The target was a DUF3791 domain-containing protein from Cloacibacillus porcorum.

Target sequence: MKIGYNFYEINTHYEEAGGVDRLEKKAEFVSSCIEAYKVRHAMKGADAANMFEKEGVLDYLIDGYDVLHTQSLEYVIDEIELYLKKRGAVR

Starting antibody Fv, with heavy (HC) and light (LC) chains each numbered sequentially: VH: EVQLQQSGAELVKAGASVKLSCPASGLTSTNYWMHWVKQRPEQGLEWIGRIYPGDGDTKFDPKFQGKATITADTSSNTAYLQLSSLTSEDTAVYYCARVLFYRKEYWGQGTTLTVSS VL: DIQMTQSSSSFSVSLGDRVTITCKATEDISFKLAWYQQKPGSAPRLLISGASTLRTGVPSRFSGSGSGKDYTLSITSLQTEDVATYYCQQSLGSVVTFGGGTKLEIK

A model of the two together, with the target as the first chain:
């Protein structure tokens, strides 16, 4: 089950104007965050993606896209780690 | 379309247990949280807990530990709330809500539970 | 556990008013705040998630803002259908909590 499949399910609530291009950009951003997170934590990609979905990291990244995608990936991964720690999902 | 059709109203004696159901149709994925929410007459919303049917992970508000049990049956796409040792404080409307990623939410219509002495 | 406080339990309002409802968390909830509308006899309806993200189908007169512990819901030009009870909800922690609710009543 890939992140891209879940993104198409989100599409039912996405705003029409500019939605396809913007959704594709959000999907690329989320994929980059998953890849960077898995590298930093030595995880399999499927495990990182599933955890991101379950623990609301996908929602966090999509909601924060306008701000977060302008930051370095290192900064964004740091923010993801802080979020997960506050949730008790990781130490 | 996804519909959360909750079980019908219940009138139950104090001290007994009750099991409320929240069957859903139209979804095939188990990648969602099912939440239970309590609302006493003329009162606010109280979150009881949630379950992730895909792996059975369950969380509760500490106020409901020992009172509430949340389970899910993925084959029937149904979540359950069991309440034990019922008292008048358990008289309320109980909502289930399915929350998919990106906060796509589907709420049930609520089940009214009345606990009699 | 993170507690949510809505300082006013009710407001008397007039049609066309600008209404602001506040919600305060006991700790920083990092924008994991939602606003719900509930009318008598109905399930709650999600209006805003992520503190400021307006959900599909919600009128643009609704907006959300805030950060840290302090969040607001604003309704501009109040309409008859906006008379309801409004709840904030935090979902940062593994335990979700609602505010006590703020009921809008017509003067």
């Amino acid at each position: 089950m890939k992140i891209g499949y879940n993104f198409y399910e989100i599409n039912t609530h996405y705003e029409e104007a500019g939605g396809v291009d913007r959704l594709e950009k959000k999907a690329e951003f989320v994929s980059s965050c998953i890849e960077a997170y898995k590298v930093r934590h030595a995880m399999k990609g499927a495990d990182a993606a599933n955890m991101f979905e379950k623990e609301g990291v996908l929602d966090y990244l999509i909601d924060g896209y306008d701000v977060l995608h302008t930051q370095s990936l290192e900064y964004v991964i740091d923010e993801i780690e802080l979020y997960l720690k506050k949730r008790g999902a990781v130490r | 379309e996804v519909q959360l059709q909750q079980s019908g109203a219940e009138l139950v004696k104090a001290g007994a247990s009750v099991k409320l159901s929240c069957p859903a149709s139209g979804l095939t994925s188990t990648n969602y949280w099912m939440h239970w929410v309590k609302q006493r007459p003329e009162q606010g919303l109280e979150w009881i807990g949630r379950i992730y049917p895909g792996d059975g992970d369950t969380k509760f508000d500490p106020k409901f530990q020992g009172k509430a049990t949340i389970t899910a049956d993925t084959s029937s796409n149904t979540a359950y709330l069991q309440l034990s040792s019922l008292t008048s404080e358990d008289t309320a409307v109980y909502y289930c809500a399915r929350v998919l990623f990106y906060r796509k939410e589907y709420w049930g219509q609520g089940t009214t539970l009345t606990v009699s002495s | 556990d993170i507690q949510m406080t809505q300082s006013s339990s009710s407001f008397s309002v007039s049609l066309g008013d600008r209404v602001t409802i506040t919600c305060k968390a006991t700790e920083d909830i990092s924008f994991k705040l939602a606003w719900y509308q509930q009318k008598p006899g109905s399930a709650p309806r999600l209006l805003i998630s992520g503190a400021s993200t307006l959900r599909t189908g919600v009128p643009s007169r609704f907006s959300g803002s805030g950060s840290g512990k302090d969040y607001t819901l604003s309704i501009t030009s109040l309409q008859t259908e906006d008379v309801a009870t409004y709840y904030c909800q935090q979902s940062l922690g593994s335990v979700v909590t609602f505010g006590g609710g703020t009921k809008l009543e017509i003067k």

All structures and outcomes described here were predicted by a model, and none was measured experimentally.

## Round 1

Combining HC Y52R and D55E with LC D28E and L92T made the antibody far less likely to bind, by the model. Originally, HC Tyr52 lay against target Lys54, HC Asp55 formed a salt bridge with that lysine, LC Leu92 rested on target Tyr83 and Lys86, and LC Asp28 grazed the latter. The variant could not be placed reliably, and no single change could be blamed.

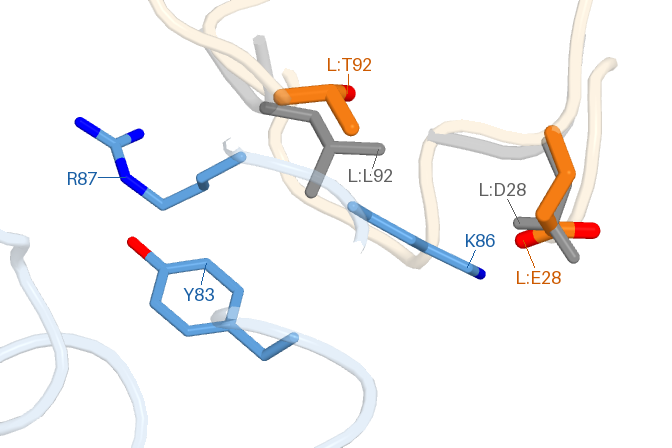
LC L92T and D28E overlaid on the earlier pose near target Tyr83, Lys86 and Arg87, with old side chains gray, new ones orange and target residues blue. The close-ups each come from a single predicted structure, whose polar contacts are dashed; the text follows the consensus of the predictions, so the two can differ.

## Round 2

HC R103I lowered the predicted likelihood of binding relative to the parent sequence, still the starting design. The arginine had only brushed target Asp59, whereas isoleucine lay against target Glu16 and Ala17. Losing a positive charge near acidic residues may have outweighed the added packing.

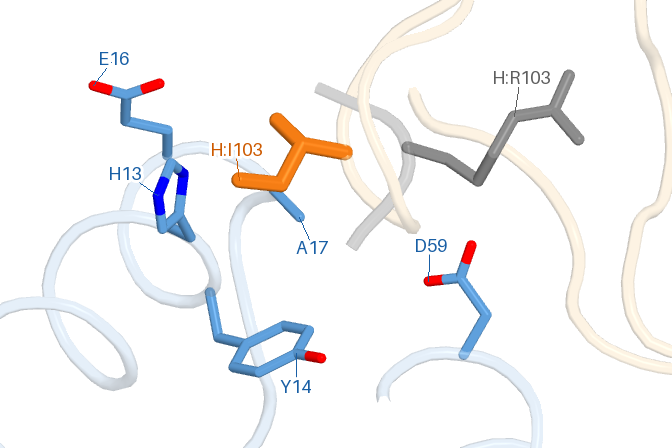
HC R103I with target His13, Tyr14, Glu16, Ala17 and Asp59.

## Round 3

With HC K104L, the model judged binding less likely. Neither side chain touched the target consistently, but the binding pose moved. HC Leu100 reached target His13 and HC Arg103 packed and hydrogen-bonded with target Tyr14, while the backbone of HC Tyr102 lost its hydrogen bond to target Asp59, possibly a poor exchange.

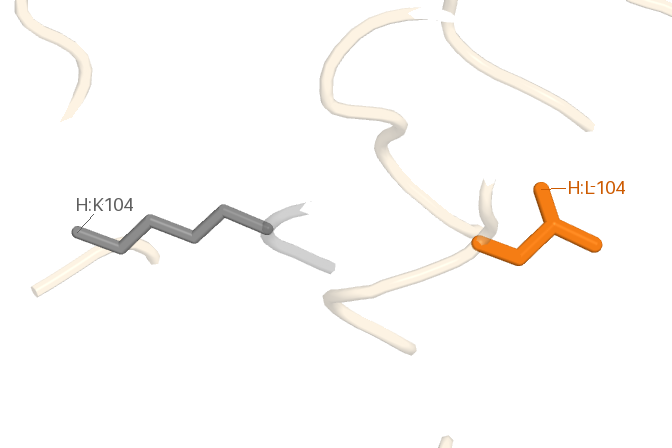
HC K104L, with the old binder overlaid on the new pose and no target residue near enough to draw.

## Round 4

HC K104I also left the antibody less likely to bind in the model. Isoleucine, like lysine, made no lasting target contact, so contacts did not explain the result. The setbacks with both aliphatic residues suggested an indirect role for the lysine, perhaps through charge or loop shape.

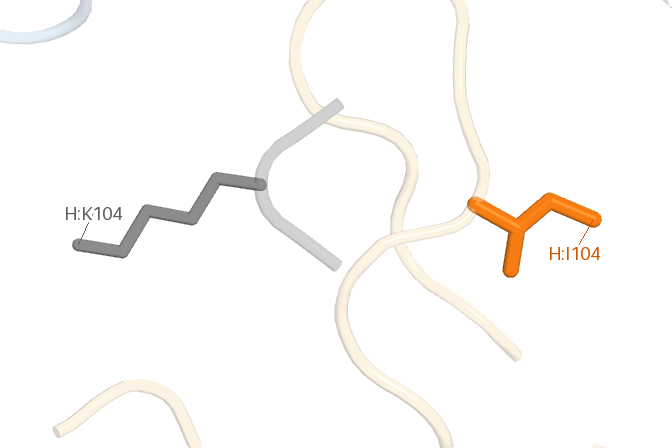
HC K104I, with the old binder superimposed on the new pose and no target residue in drawing range.

## Round 5

The HC D55G variant was predicted to be less likely to bind. Glycine abolished the salt bridge to target Lys54 and supplied no steady contact in return, suggesting that this charge pair supported the interface.

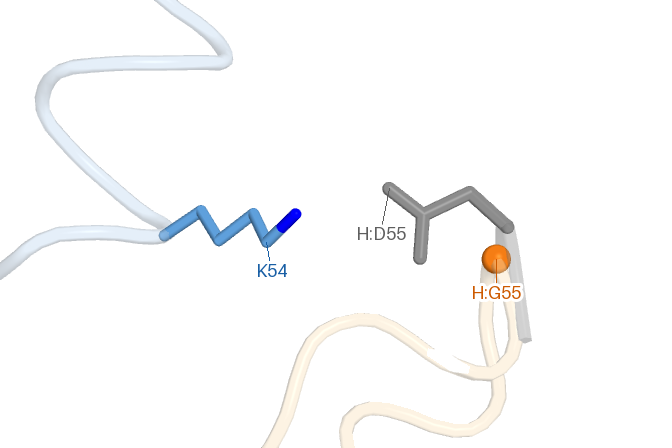
HC D55G beside target Lys54.

## Round 6

HC Y52D made binding far less likely, by the model. Tyrosine had lain against target Lys54, and with aspartate no dependable pose emerged. Although an acid might seem a natural partner for lysine, the aromatic ring probably mattered as a surface for its long aliphatic stem. This also fitted round 1, which had placed arginine here.

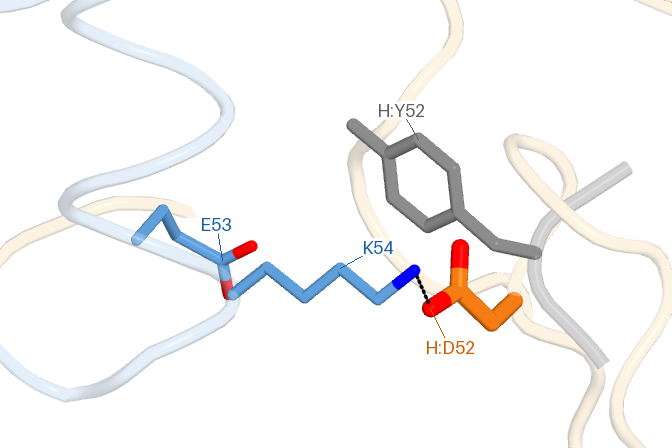
HC Y52D near target Glu53 and Lys54.

## Round 7

HC F101Y, R103S and K104L, together with LC K32R, reduced the modelled likelihood of binding. HC Phe101 had contacted target Asn6, Glu9 and Ile10; tyrosine instead met target Asp59, bonding through its backbone. HC Ser103 and Leu104 had no stable target partners. LC Arg32 added target Tyr60 to the lysine's contact with target Tyr83, and LC Ser49 gained a hydrogen bond to target Asp63. HC K104L had been unfavorable alone and may have contributed.

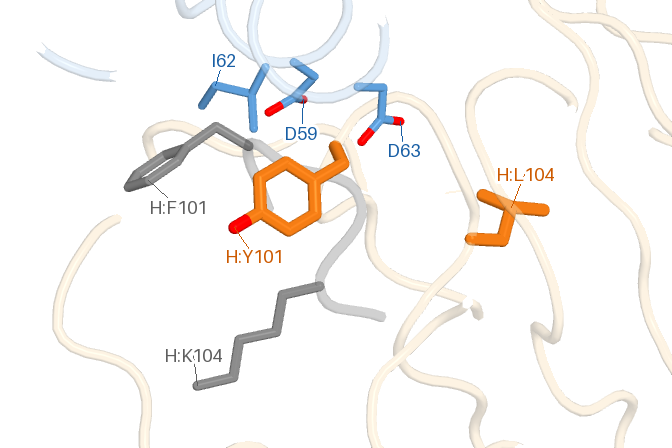
HC F101Y and K104L near target Asp59, Ile62 and Asp63, with the old binder overlaid on the new pose.

## Round 8

On its own, LC K32R made the antibody more likely to bind, by the model, and entered the parent sequence. Where lysine had rested on target Tyr83, arginine also reached target Tyr60 and formed a salt bridge with target Asp63. HC Tyr102 additionally settled against target Asp59 and hydrogen-bonded to target Asp63. Arginine's longer reach and flat guanidinium group plausibly suited this mixed aromatic and acidic surface.

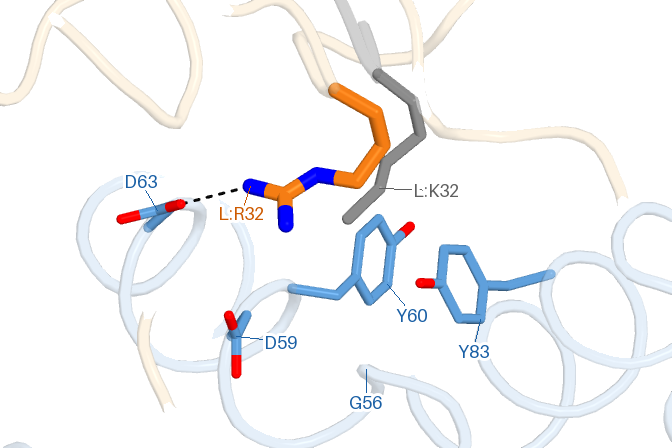
LC K32R with target Gly56, Asp59, Tyr60, Asp63 and Tyr83.

## Round 9

A variant carrying HC F101N and K104Y with LC F31I and T56S was less likely to bind than the new parent sequence, according to the model. In that parent, HC Phe101 sat against target Ile10, Glu53, Leu58 and Ile62; asparagine made only glancing contacts, as did HC Tyr104. LC Ile31 lost the phenylalanine's contacts with target Tyr60, Asp63 and Gly64, and LC Ser56 lost the threonine's with target Glu16. Neighboring contacts with target Ile62 and Asp63 also thinned. Reduced aromatic packing was a plausible cause, though no change was isolated.

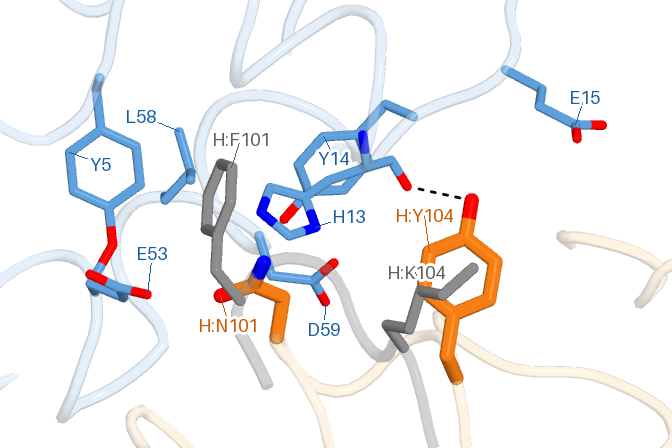
HC F101N and K104Y with target residues including His13, Glu15, Glu53 and Leu58.

## Round 10

HC F101Y and Y102G with LC S91D and G93I left the predicted likelihood of binding about the same and were not kept. Glycine gave up the side-chain contacts of HC Tyr102 with target His13, Asp59, Ile62 and Asp63 but preserved the backbone hydrogen bond to target Asp59. HC Tyr101 may have compensated by hydrogen-bonding to target His13 and reaching target Tyr5 and Tyr14. LC Asp91 retained the serine's backbone bond to target Arg87, and LC Ile93, like glycine, only skimmed the target.

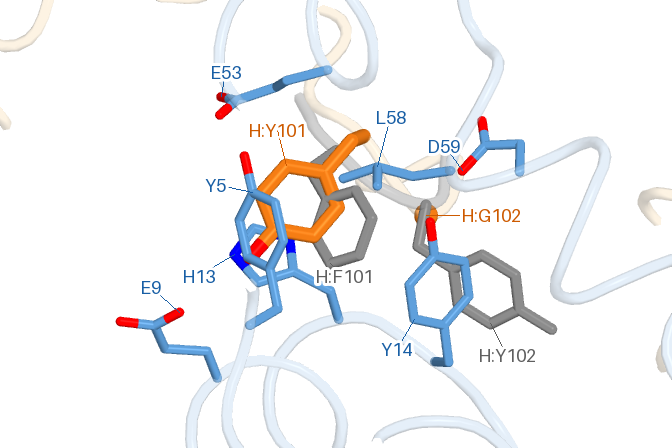
HC F101Y and Y102G with target residues including Tyr5, His13, Tyr14 and Asp59.

## Round 11

LC L92Y raised the modelled likelihood of binding and joined LC K32R in the parent sequence. Tyrosine kept the leucine's contacts with target Tyr83 and Lys86 and extended to target Tyr60. LC Glu27 gained a salt bridge to target Lys86 and LC Ser94 met target Arg87, although LC Arg32 left target Tyr83. The larger ring probably fitted this aromatic patch more fully.

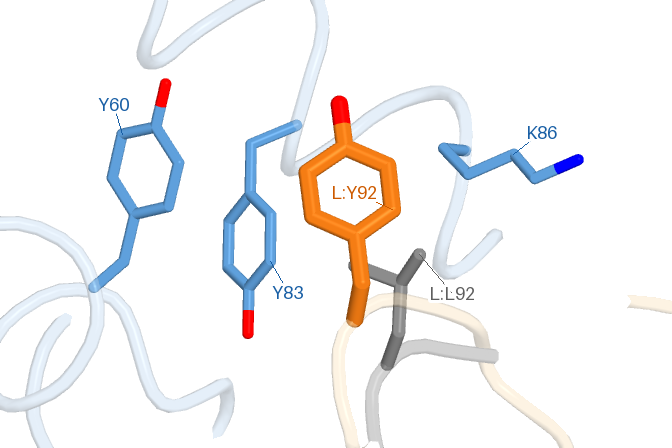
LC L92Y with target Tyr60, Tyr83 and Lys86.

## Round 12

After HC N31D, binding was about as likely as before in the model, and the parent sequence stood. Asparagine had touched target Glu53, whereas aspartate lay against target Lys2, perhaps avoiding a like charge. HC Tyr102 also lost contact with target Ile10.

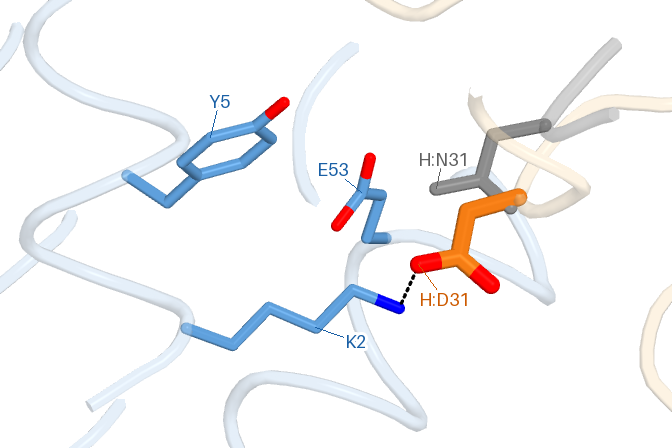
HC N31D with target Lys2, Tyr5 and Glu53.

## Round 13

HC Y102M made little difference to the predicted likelihood of binding and was not adopted. Methionine maintained contact with target Ile10 and Ile62, exchanged target His13 for Tyr14, and kept the backbone bond to target Asp59. LC Thr53 and Arg55 also reached target Tyr14. As in round 10, the backbone here seemed more important than the side chain.

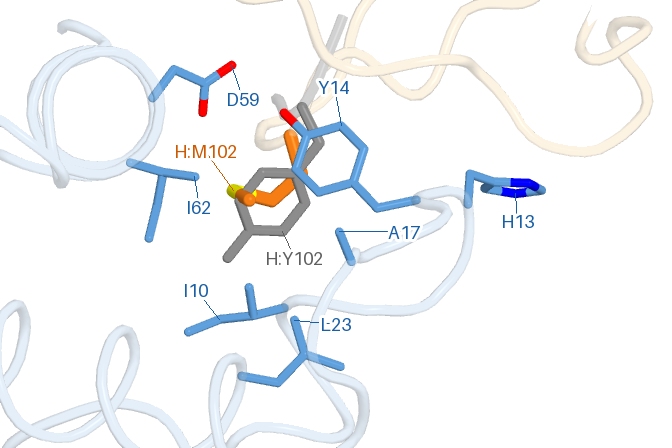
HC Y102M with target residues including Ile10, Tyr14, Asp59 and Ile62.

## Round 14

HC N31K with LC S91D, S94V and V95P made binding more likely, by the model, and all were carried forward. HC Lys31 turned simple contact with target Glu53 into a salt bridge. LC Asp91 formed a salt bridge and a backbone hydrogen bond with target Arg87, which serine had only grazed in this parent. LC Val94 stayed against that arginine and added a main-chain hydrogen bond to the backbone of target Lys86. LC Pro95, like valine, had no consistent target contact. Elsewhere, HC Lys59 met target Gly88 and LC Arg32 regained target Tyr83, while HC Tyr102 left target Ile10. Better charge pairing was a likely explanation, but the credit belonged to the group.

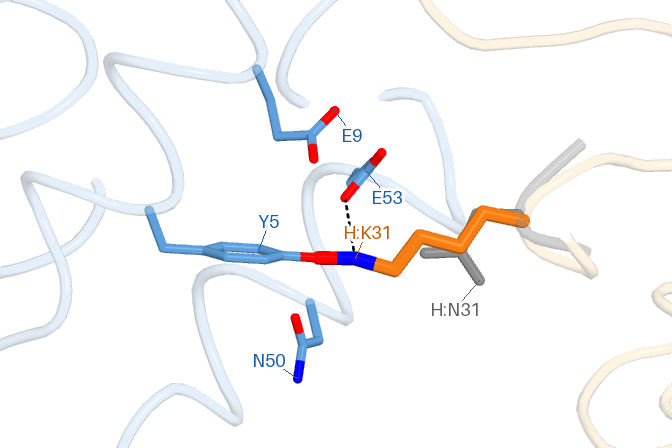
HC N31K with target Tyr5, Glu9, Asn50 and Glu53.

## Round 15

The model found LC E27Y about as likely to bind as the parent sequence, which was retained. The salt bridge to target Lys86 gave way to packing against the same residue, while LC Phe31 reached target Gly64 and LC Arg32 reached target Asp59. These gains apparently balanced the loss.

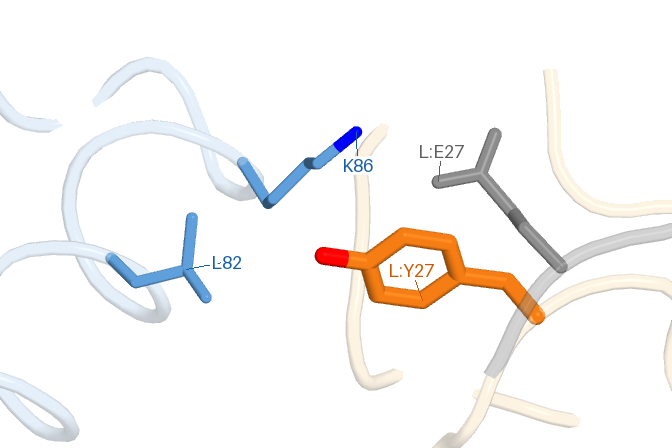
LC E27Y with target Leu82 and Lys86.

## The final design and the target's preferences

The best design came from round 14 and carried HC N31K with LC K32R, S91D, L92Y, S94V and V95P. By the model, it was far more likely to bind than the starting antibody, and its interface was predicted with confidence.

Final sequence: VH: EVQLQQSGAELVKAGASVKLSCPASGLTSTKYWMHWVKQRPEQGLEWIGRIYPGDGDTKFDPKFQGKATITADTSSNTAYLQLSSLTSEDTAVYYCARVLFYRKEYWGQGTTLTVSS VL: DIQMTQSSSSFSVSLGDRVTITCKATEDISFRLAWYQQKPGSAPRLLISGASTLRTGVPSRFSGSGSGKDYTLSITSLQTEDVATYYCQQDYGVPVTFGGGTKLEIK

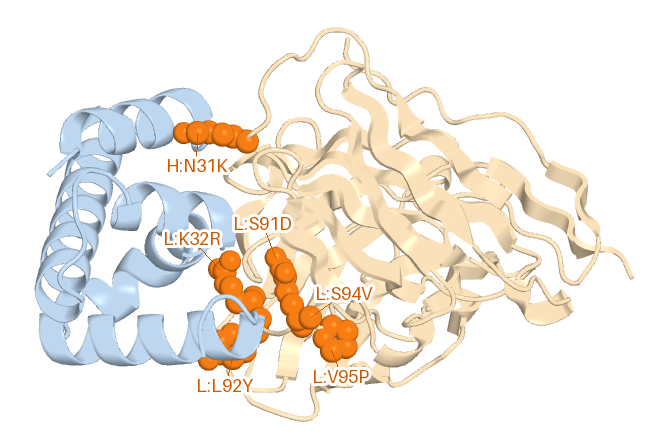
The final complex, with the target pale blue, the binder pale orange and side chains that differ from the start as orange spheres.

The predictions favored aromatic packing bordered by complementary charges. Target Lys54 was held by the rings of HC Trp33 and Tyr52 and the acids HC Asp55 and Asp57. The target surface formed by Tyr60, Asp63, Tyr83 and Lys86 preferred LC Arg32 and Tyr92, each beneficial as a single change. HC Phe101 covered target His13, Leu58 and Ile62, while HC position 102 offered its backbone to target Asp59 and tolerated other side chains. A basic HC residue 31 facing target Glu53, an acidic LC residue 91 facing target Arg87, and LC Val94 and Pro95 were favored as a set.

The predictions argued against replacing HC Tyr52 with a charged residue, removing the acid at HC position 55, or exchanging HC Arg103 or Lys104 for aliphatic residues, even though those basic side chains made little direct contact with the target.